# Mutating a minibinder against a cytochrome b5 domain protein

The target was a cytochrome b5 heme-binding domain-containing protein from Pteriomorphia.

Target sequence: MAATSQILTAVLLFLIFTNIKGKYKQIEIEIAGKNENEPAKIFSESELKQFDGSDPDKPVYMAVRGVVFDVTEGKDFYGKGAGYNQLAGKDASYAIAVWSLEDKDMHHDISSLSDNELKGLDDVFLGTYKKKYPIVGYLQYLMDKHADKVSDRLSGEL

Starting minibinder: MSLEEEIEELLMKDVSGFDAEELIKASKRQIRLLERLDLGGNEEFEKRRQEIIEFLKDIIERIDPDFISNYIFGFQVLKKQFAELVLAVEESQ

The two are predicted to dock like this:
């Protein structure tokens, strides 16, 4: 093992260090309509995929933590042929948390992430997506997760 | 400062709050460190190096303060790719 190199050790610590766990409480995702008079649109993953920038007549969407954002204003990053287009039309939660643009990392399962990765994801969610881009809906899995929590409370009563 | 020490410092630096000027400086520094890395004549490693450098140059040339967090994300991806390249080079030796 070449772990005796100081630089190899630093690189390995950098790649591993972000996995040290403490207690980080992620922000709660609240599901709300687009405005007071318009209910939230619910997307399937296949519906979201249609907004990946490949159709010039459609806006560009992407999801972070199940929240679907219209990132068309950022098309220089997310549009077809742009450097971050891999994030478009998909839930990018895991990919954002681990600083990846690989297809295998484009998914919503963040259950394995460290506290630092979860905090980094929430910082990007708040600081980039919520701050910069309009919310246009929510992915179905987020609605299913919310419904499961309601069902769990009701089953405890029944 | 040795190359190893400079790479360690770059990898450990938290850039999440950088403004455009700070990110440009960090991107230029990363390019200089990439150029100093000895790839041992490996063509695949050289291709990976050039891809990282080209993306860093794009950050420097196109940075827009109104989209700073987009560029910070790109820089973090490239920093991870740089760390992975360094690891691959060290393991090949």
């Amino acid at each position: 093992m070449a772990a005796t190199s100081q630089i190899l050790t630093a690189v390995l610590l950098f790649l591993i260090f972000t996995n040290i766990k403490g207690k980080y409480k992620q922000i709660e995702i609240e599901i709300a309509g687009k405005n007071e008079n318009e209910p939230a649109k619910i997307f399937s993953e296949s519906e979201l995929k249609q907004f990946d920038g490949s159709d010039p007549d459609k806006p560009v969407y992407m999801a972070v933590r199940g929240v679907v954002f219209d990132v068309t204003e950022g098309k220089d990053f997310y549009g077809k042929g742009a450097g971050y287009n891999q994030l478009a039309g998909k839930d990018a939660s895991y990919a954002i948390a681990v600083w990846s643009l690989e297809d295998k990392d484009m998914h919503h399962d963040i259950s394995s992430l460290s506290d630092n990765e979860l905090k980094g994801l929430d910082d990007v969610f708040l600081g980039t997506y919520k701050k910069k881009y309009p919310i246009v809906g929510y992915l179905q899995y987020l609605m299913d997760k919310h419904a499961d929590k309601v069902s769990d409370r009701l089953s405890g009563e029944l | 400062m040795s190359l190893e020490e400079e790479i360690e410092e770059l990898l450990m630096k938290d850039v999440s709050g950088f403004d455009a000027e700070e990110l440009i400086k960090a991107s230029k520094r990363q390019i200089r460190l990439l150029e100093r890395l000895d790839l041992g004549g490996n063509e695949e490693f050289e291709k990976r190096r050039q891809e990282i450098i080209e993306f860093l140059k794009d950050i420097i040339e196109r940075i827009d303060p109104d989209f700073i967090s987009n560029y910070i994300f790109g820089f973090q991806v490239l920093k991870k790719q740089f760390a992975e390249l360094v690891l691959a080079v060290e393991e090949s030796q």

All structures and changes in binding described here were computed, and none was checked by experiment.

## Helix 4 and the loop before it

The first variant combined G40->L and N70->H, and it ranked far better than the starting design, which had no reliable pose. H70, on binder helix 4, nestled against the target's F77, Y78, Y84, K132 and Y133. It hydrogen-bonded to Y78 and Y133 and made a backbone hydrogen bond with Y84. Histidine's polar ring plausibly suited these tyrosines, whereas L40, in a loop, made no lasting contact. The mutations were not tested separately, and both went into the current lead.

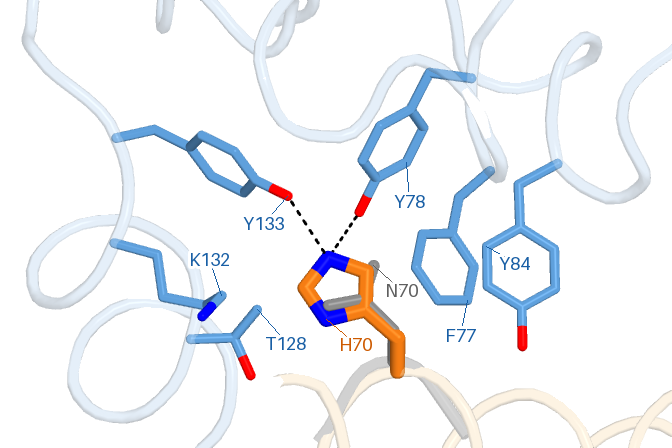
N70->H beside target F77, Y78, Y84 and Y133, with the old side chain gray, the new one orange and target residues blue. Only one of the repeated predictions is pictured each time, with dashes for its possible hydrogen bonds; some don't hold up in repeat predictions, and the text doesn't count them.

With D66->E and K80->D, the next variant came out far behind in the prediction, and its pose became uncertain. Binder loop residue D66 had made a backbone hydrogen bond with target K132, while K80 on helix 4 had touched target L15 and hydrogen-bonded to the backbone of V98. Aspartate cannot replace lysine as a donor to a carbonyl, which may explain the loss.

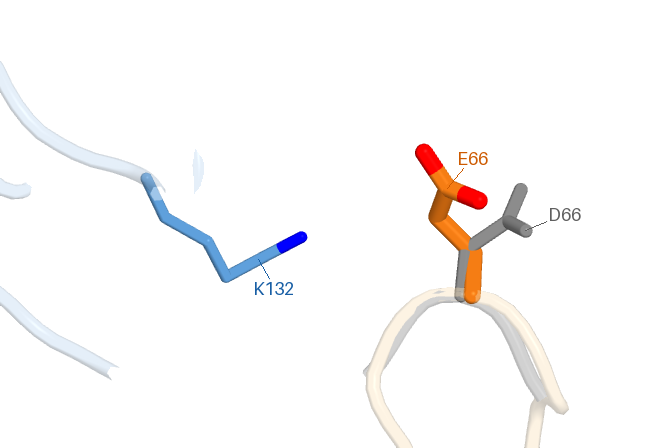
D66->E near target K132, with the variant laid onto the earlier design's pose.

## Helices 1 and 4 and the target's N-terminus

L11->K with V77->W ranked worse. On helix 4, W77 kept valine's contacts with target W99 and L101 and added S100. On helix 1, however, K11 gave up leucine's packing against target V11 and F14, and neighboring contacts with target I7 and A10 disappeared. A charge may have suited that greasy stretch poorly.

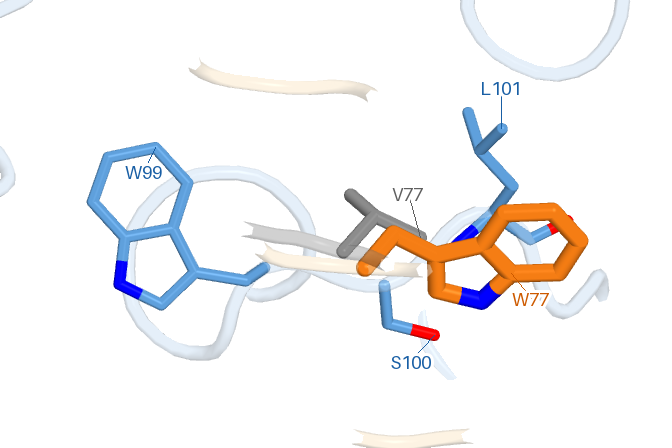
V77->W beside target W99, S100 and L101.

A83->K and E84->S, both on helix 4, left the score about level and were not kept. Contacts with target F14 and L15 vanished, as did several made by helix 1. Removing E84 also took a negative charge away from target E102, so either the effects cancelled or these contacts mattered little.

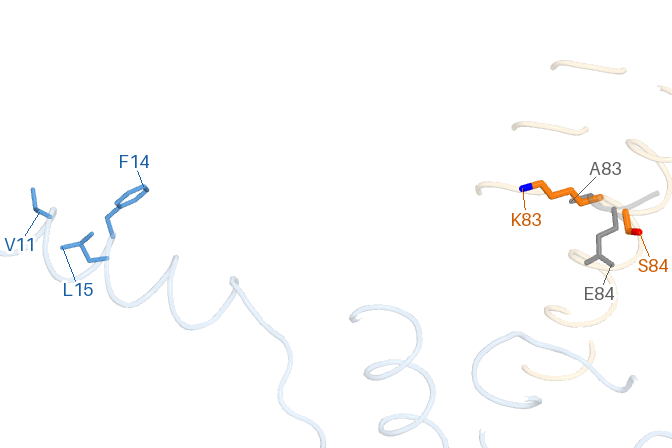
A83->K and E84->S with target V11, F14 and L15.

The pairing of F67->D and E84->V was expected to hurt. The binder's loop residue F67 had lain against target F77 and K132. Aspartate still touched F77 and formed a salt bridge with K132, but perhaps that was poor compensation for an aromatic ring. V84 also lost the contact with target L15, and packing on target I7 thinned.

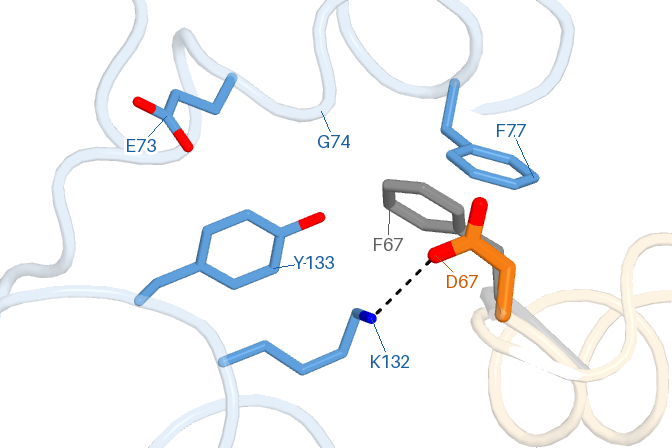
F67->D near target F77 and K132.

## Around the target's F77 and Y84

I7->L with F55->R ranked about the same as the current lead, which stayed in place. The binder's L7, on helix 1, only grazed target I7 and V11. On helix 3, R55 traded phenylalanine's packing on target Y84 for a faint touch of L101. Neither original contact appeared essential.

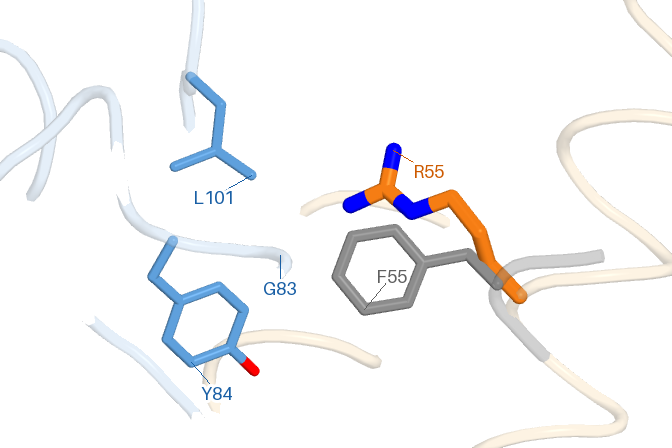
F55->R with target G83, Y84 and L101.

F55->Y and Y71->F likewise made little difference to the prediction and were dropped. Y55 had no persistent target contact, while F71 on helix 4 rested on target F77 just as tyrosine had. The hydroxyl at position 71 seemed dispensable.

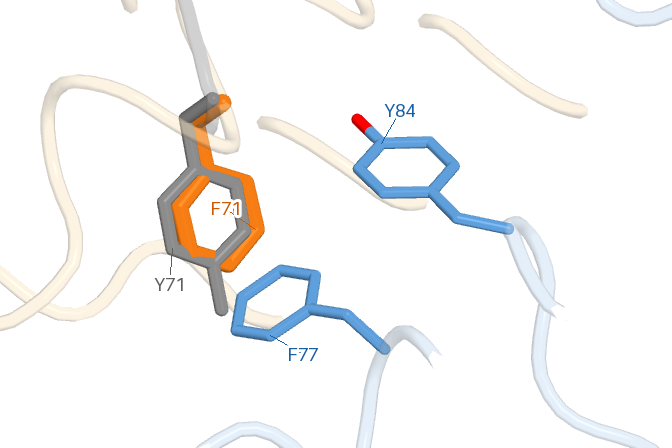
Y71->F with target F77 and Y84.

A variant carrying Y71->K and V86->W was far inferior by the score and had no dependable pose. It removed the ring that had met target F77 and put a bulky indole where helix 4's valine had fitted against target I7 and V11. Either change could have been responsible.

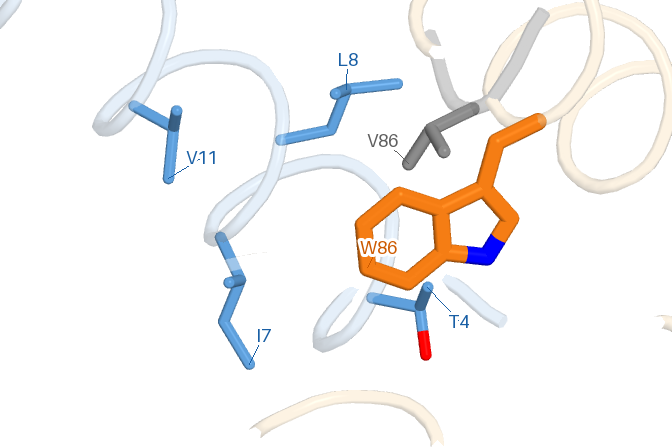
V86->W with target T4, I7, L8 and V11.

G74->M together with E84->N ranked far worse. Binder M74, on helix 4, retained glycine's backbone hydrogen bond with target Y84 and added packing on Y84 and L101, while N84 only brushed target L15. Binder F55 lost its contact with Y84, and E90 lost target I7. A side chain at 74 may have crowded a spot where the helix approached closely.

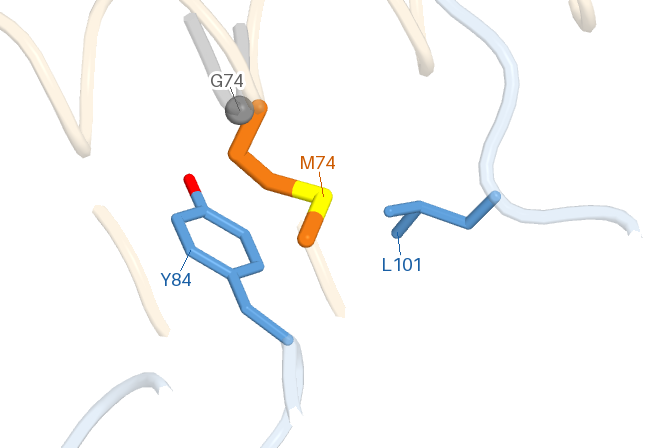
G74->M beside target Y84 and L101.

F67->Y and Q81->R came out ahead in the prediction, and both entered the current lead. Y67 preserved the packing on target F77 and K132 and added a hydrogen bond to the backbone of E73. On helix 4, R81 formed a salt bridge with target E102, where glutamine had made no stable contact. Either new polar interaction could have contributed.

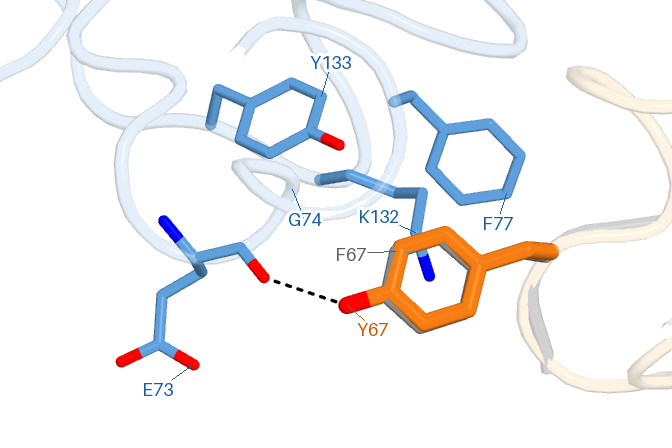
F67->Y near target E73, F77 and K132.

## The target's W99 patch and the flanking contacts

F73->Y with V77->M was expected to hurt considerably. On binder helix 4, F73 had packed against target Y84, I96, W99 and L101. Tyrosine lost L101 but hydrogen-bonded to the backbones of A95 and S100, while M77 kept valine's partners, W99 and L101. Burying a hydroxyl may have been costly, though the contacts alone did not explain so large a drop.

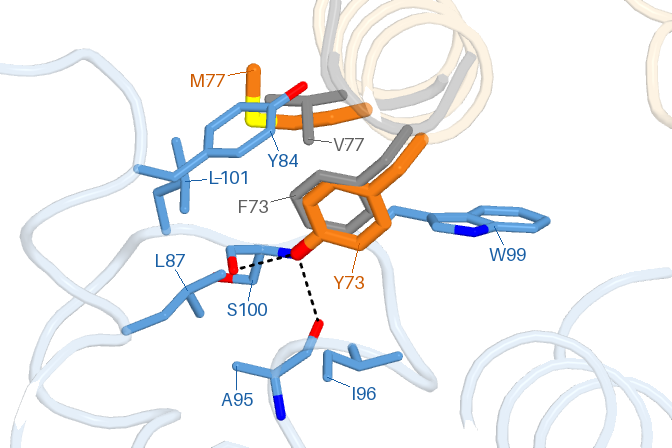
F73->Y and V77->M with target A95, I96, W99, S100 and L101.

E4->W and Y67->S also ranked far worse. On helix 1, W4 touched only target I7, where glutamate had reached A3 and Q6 as well. S67 still met target F77 but lost both K132 and the hydrogen bond to E73, and binder K80 slipped off target W99. As with aspartate, losing the ring at 67 was a plausible cause.

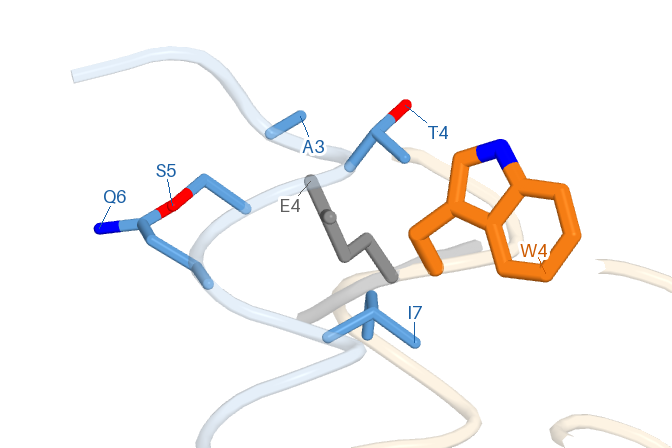
E4->W with target A3, Q6 and I7.

The variant with F73->W and A83->K was superior by the score and became the current lead. W73 kept all of phenylalanine's partners, reached target L87 and hydrogen-bonded to the backbone of I96. K83 lost alanine's contact with target F14, which pointed to the larger ring as the likelier source of the gain, although it was never tested alone. The pose shifted, separating binder F55 and V77 from target L101 and breaking binder R81's salt bridge with E102.

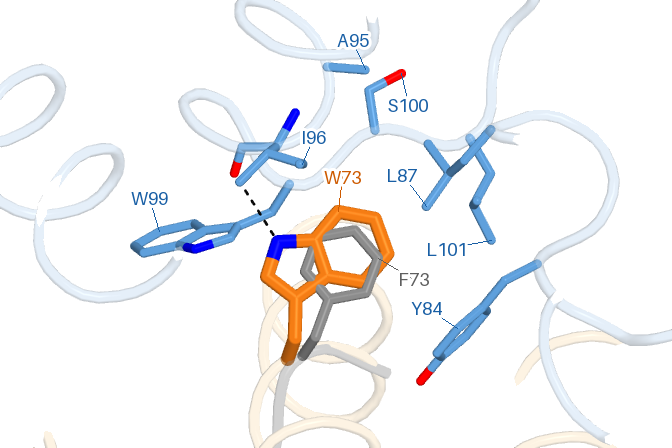
F73->W among target Y84, L87, I96, W99 and L101.

## Binder positions 74 and 70

G74->D with R81->K fell far behind in the prediction. D74 packed on target Y84 and hydrogen-bonded to it, but binder F55 lost Y84 and W73 lost L87. K81 made no regular contact, though arginine had only skimmed target L101 and E102. As with methionine, the likely trouble was a lack of room at 74.

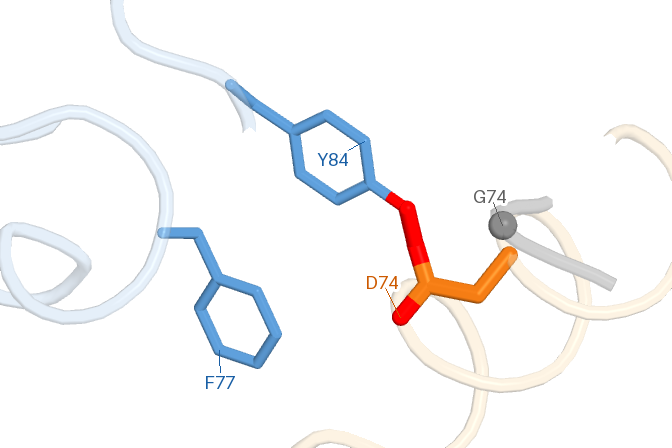
G74->D near target F77 and Y84.

Y67->F and H70->R ranked far worse, leaving no trustworthy pose. Phenylalanine could not make tyrosine's hydrogen bond to target E73, but it had been compatible with a defined pose earlier. Suspicion therefore fell on arginine, which was long, charged and perhaps unable to reproduce histidine's fit against target Y78 and Y133.

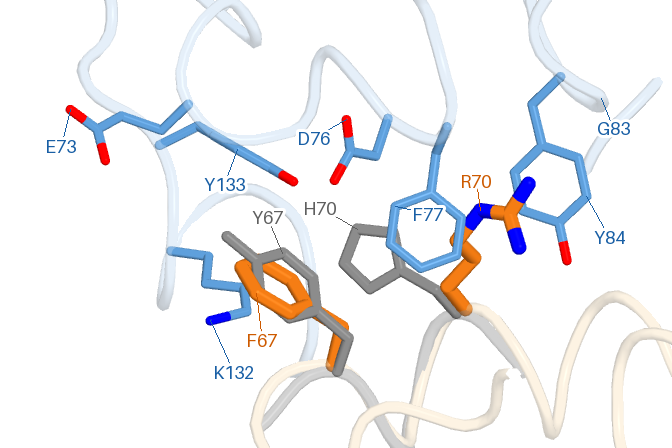
H70->R and Y67->F with target E73, F77, Y84, K132 and Y133, the variant laid onto the earlier design's pose.

H70->F with Q76->N was inferior by the score. N76, on helix 4, touched target W99 as glutamine had. F70 packed on target F77, Y84 and T128 and made a backbone hydrogen bond with T128, but lost the bonds to Y78 and Y133. Nearby contacts rearranged, with binder Y67 leaving F77 and G74 losing its bond to Y84. A ring alone was apparently no substitute for histidine.

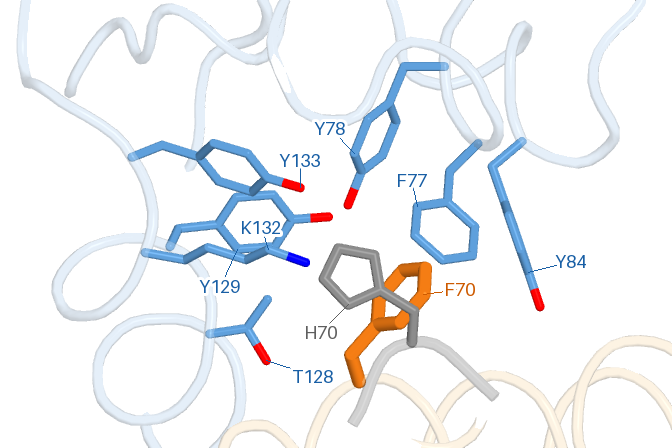
H70->F among target F77, Y78, Y84, T128 and Y133.

## What the target favored

The best design carried G40->L, F67->Y, N70->H, F73->W, Q81->R and A83->K. It ranked far better than the start and had a confidently predicted interface.

Final minibinder: MSLEEEIEELLMKDVSGFDAEELIKASKRQIRLLERLDLLGNEEFEKRRQEIIEFLKDIIERIDPDYISHYIWGFQVLKKRFKELVLAVEESQ

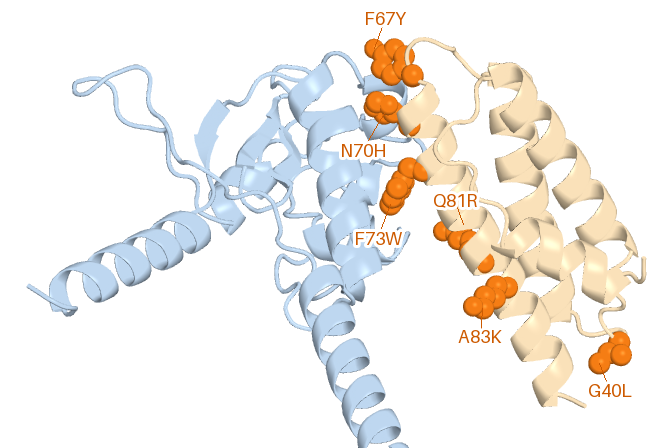
The final complex, with the target pale blue, the binder pale orange and side chains that differ from the start as orange spheres.

The predictions favored an interface carried by binder helix 4 and the preceding loop. Its core was a histidine at 70, hydrogen-bonding to target Y78 and Y133, and a tryptophan at 73, against target Y84, L87, I96, W99 and L101. Target F77 was best served by rings: tyrosine at 67, which also reached the backbone of E73, and tyrosine or phenylalanine at 71. Glycine at 74 left room for target Y84.

Around that core, binder D66 and S69 hydrogen-bonded with target K132 and T128, while Q76, V77 and K80 lined W99, with K80 also bonding to the backbone of V98. Binder F55 seemed replaceable, and the final interface did not include the target's N-terminus.

Since mutations came in pairs, the cautions are inferences. The predictions argued against replacing binder H70, adding a side chain at 74, removing the rings at 67 or 71, and placing tyrosine at 73 or aspartate at 80. Extra contacts or hydrogen bonds at a mutated position were no guarantee of better predicted binding.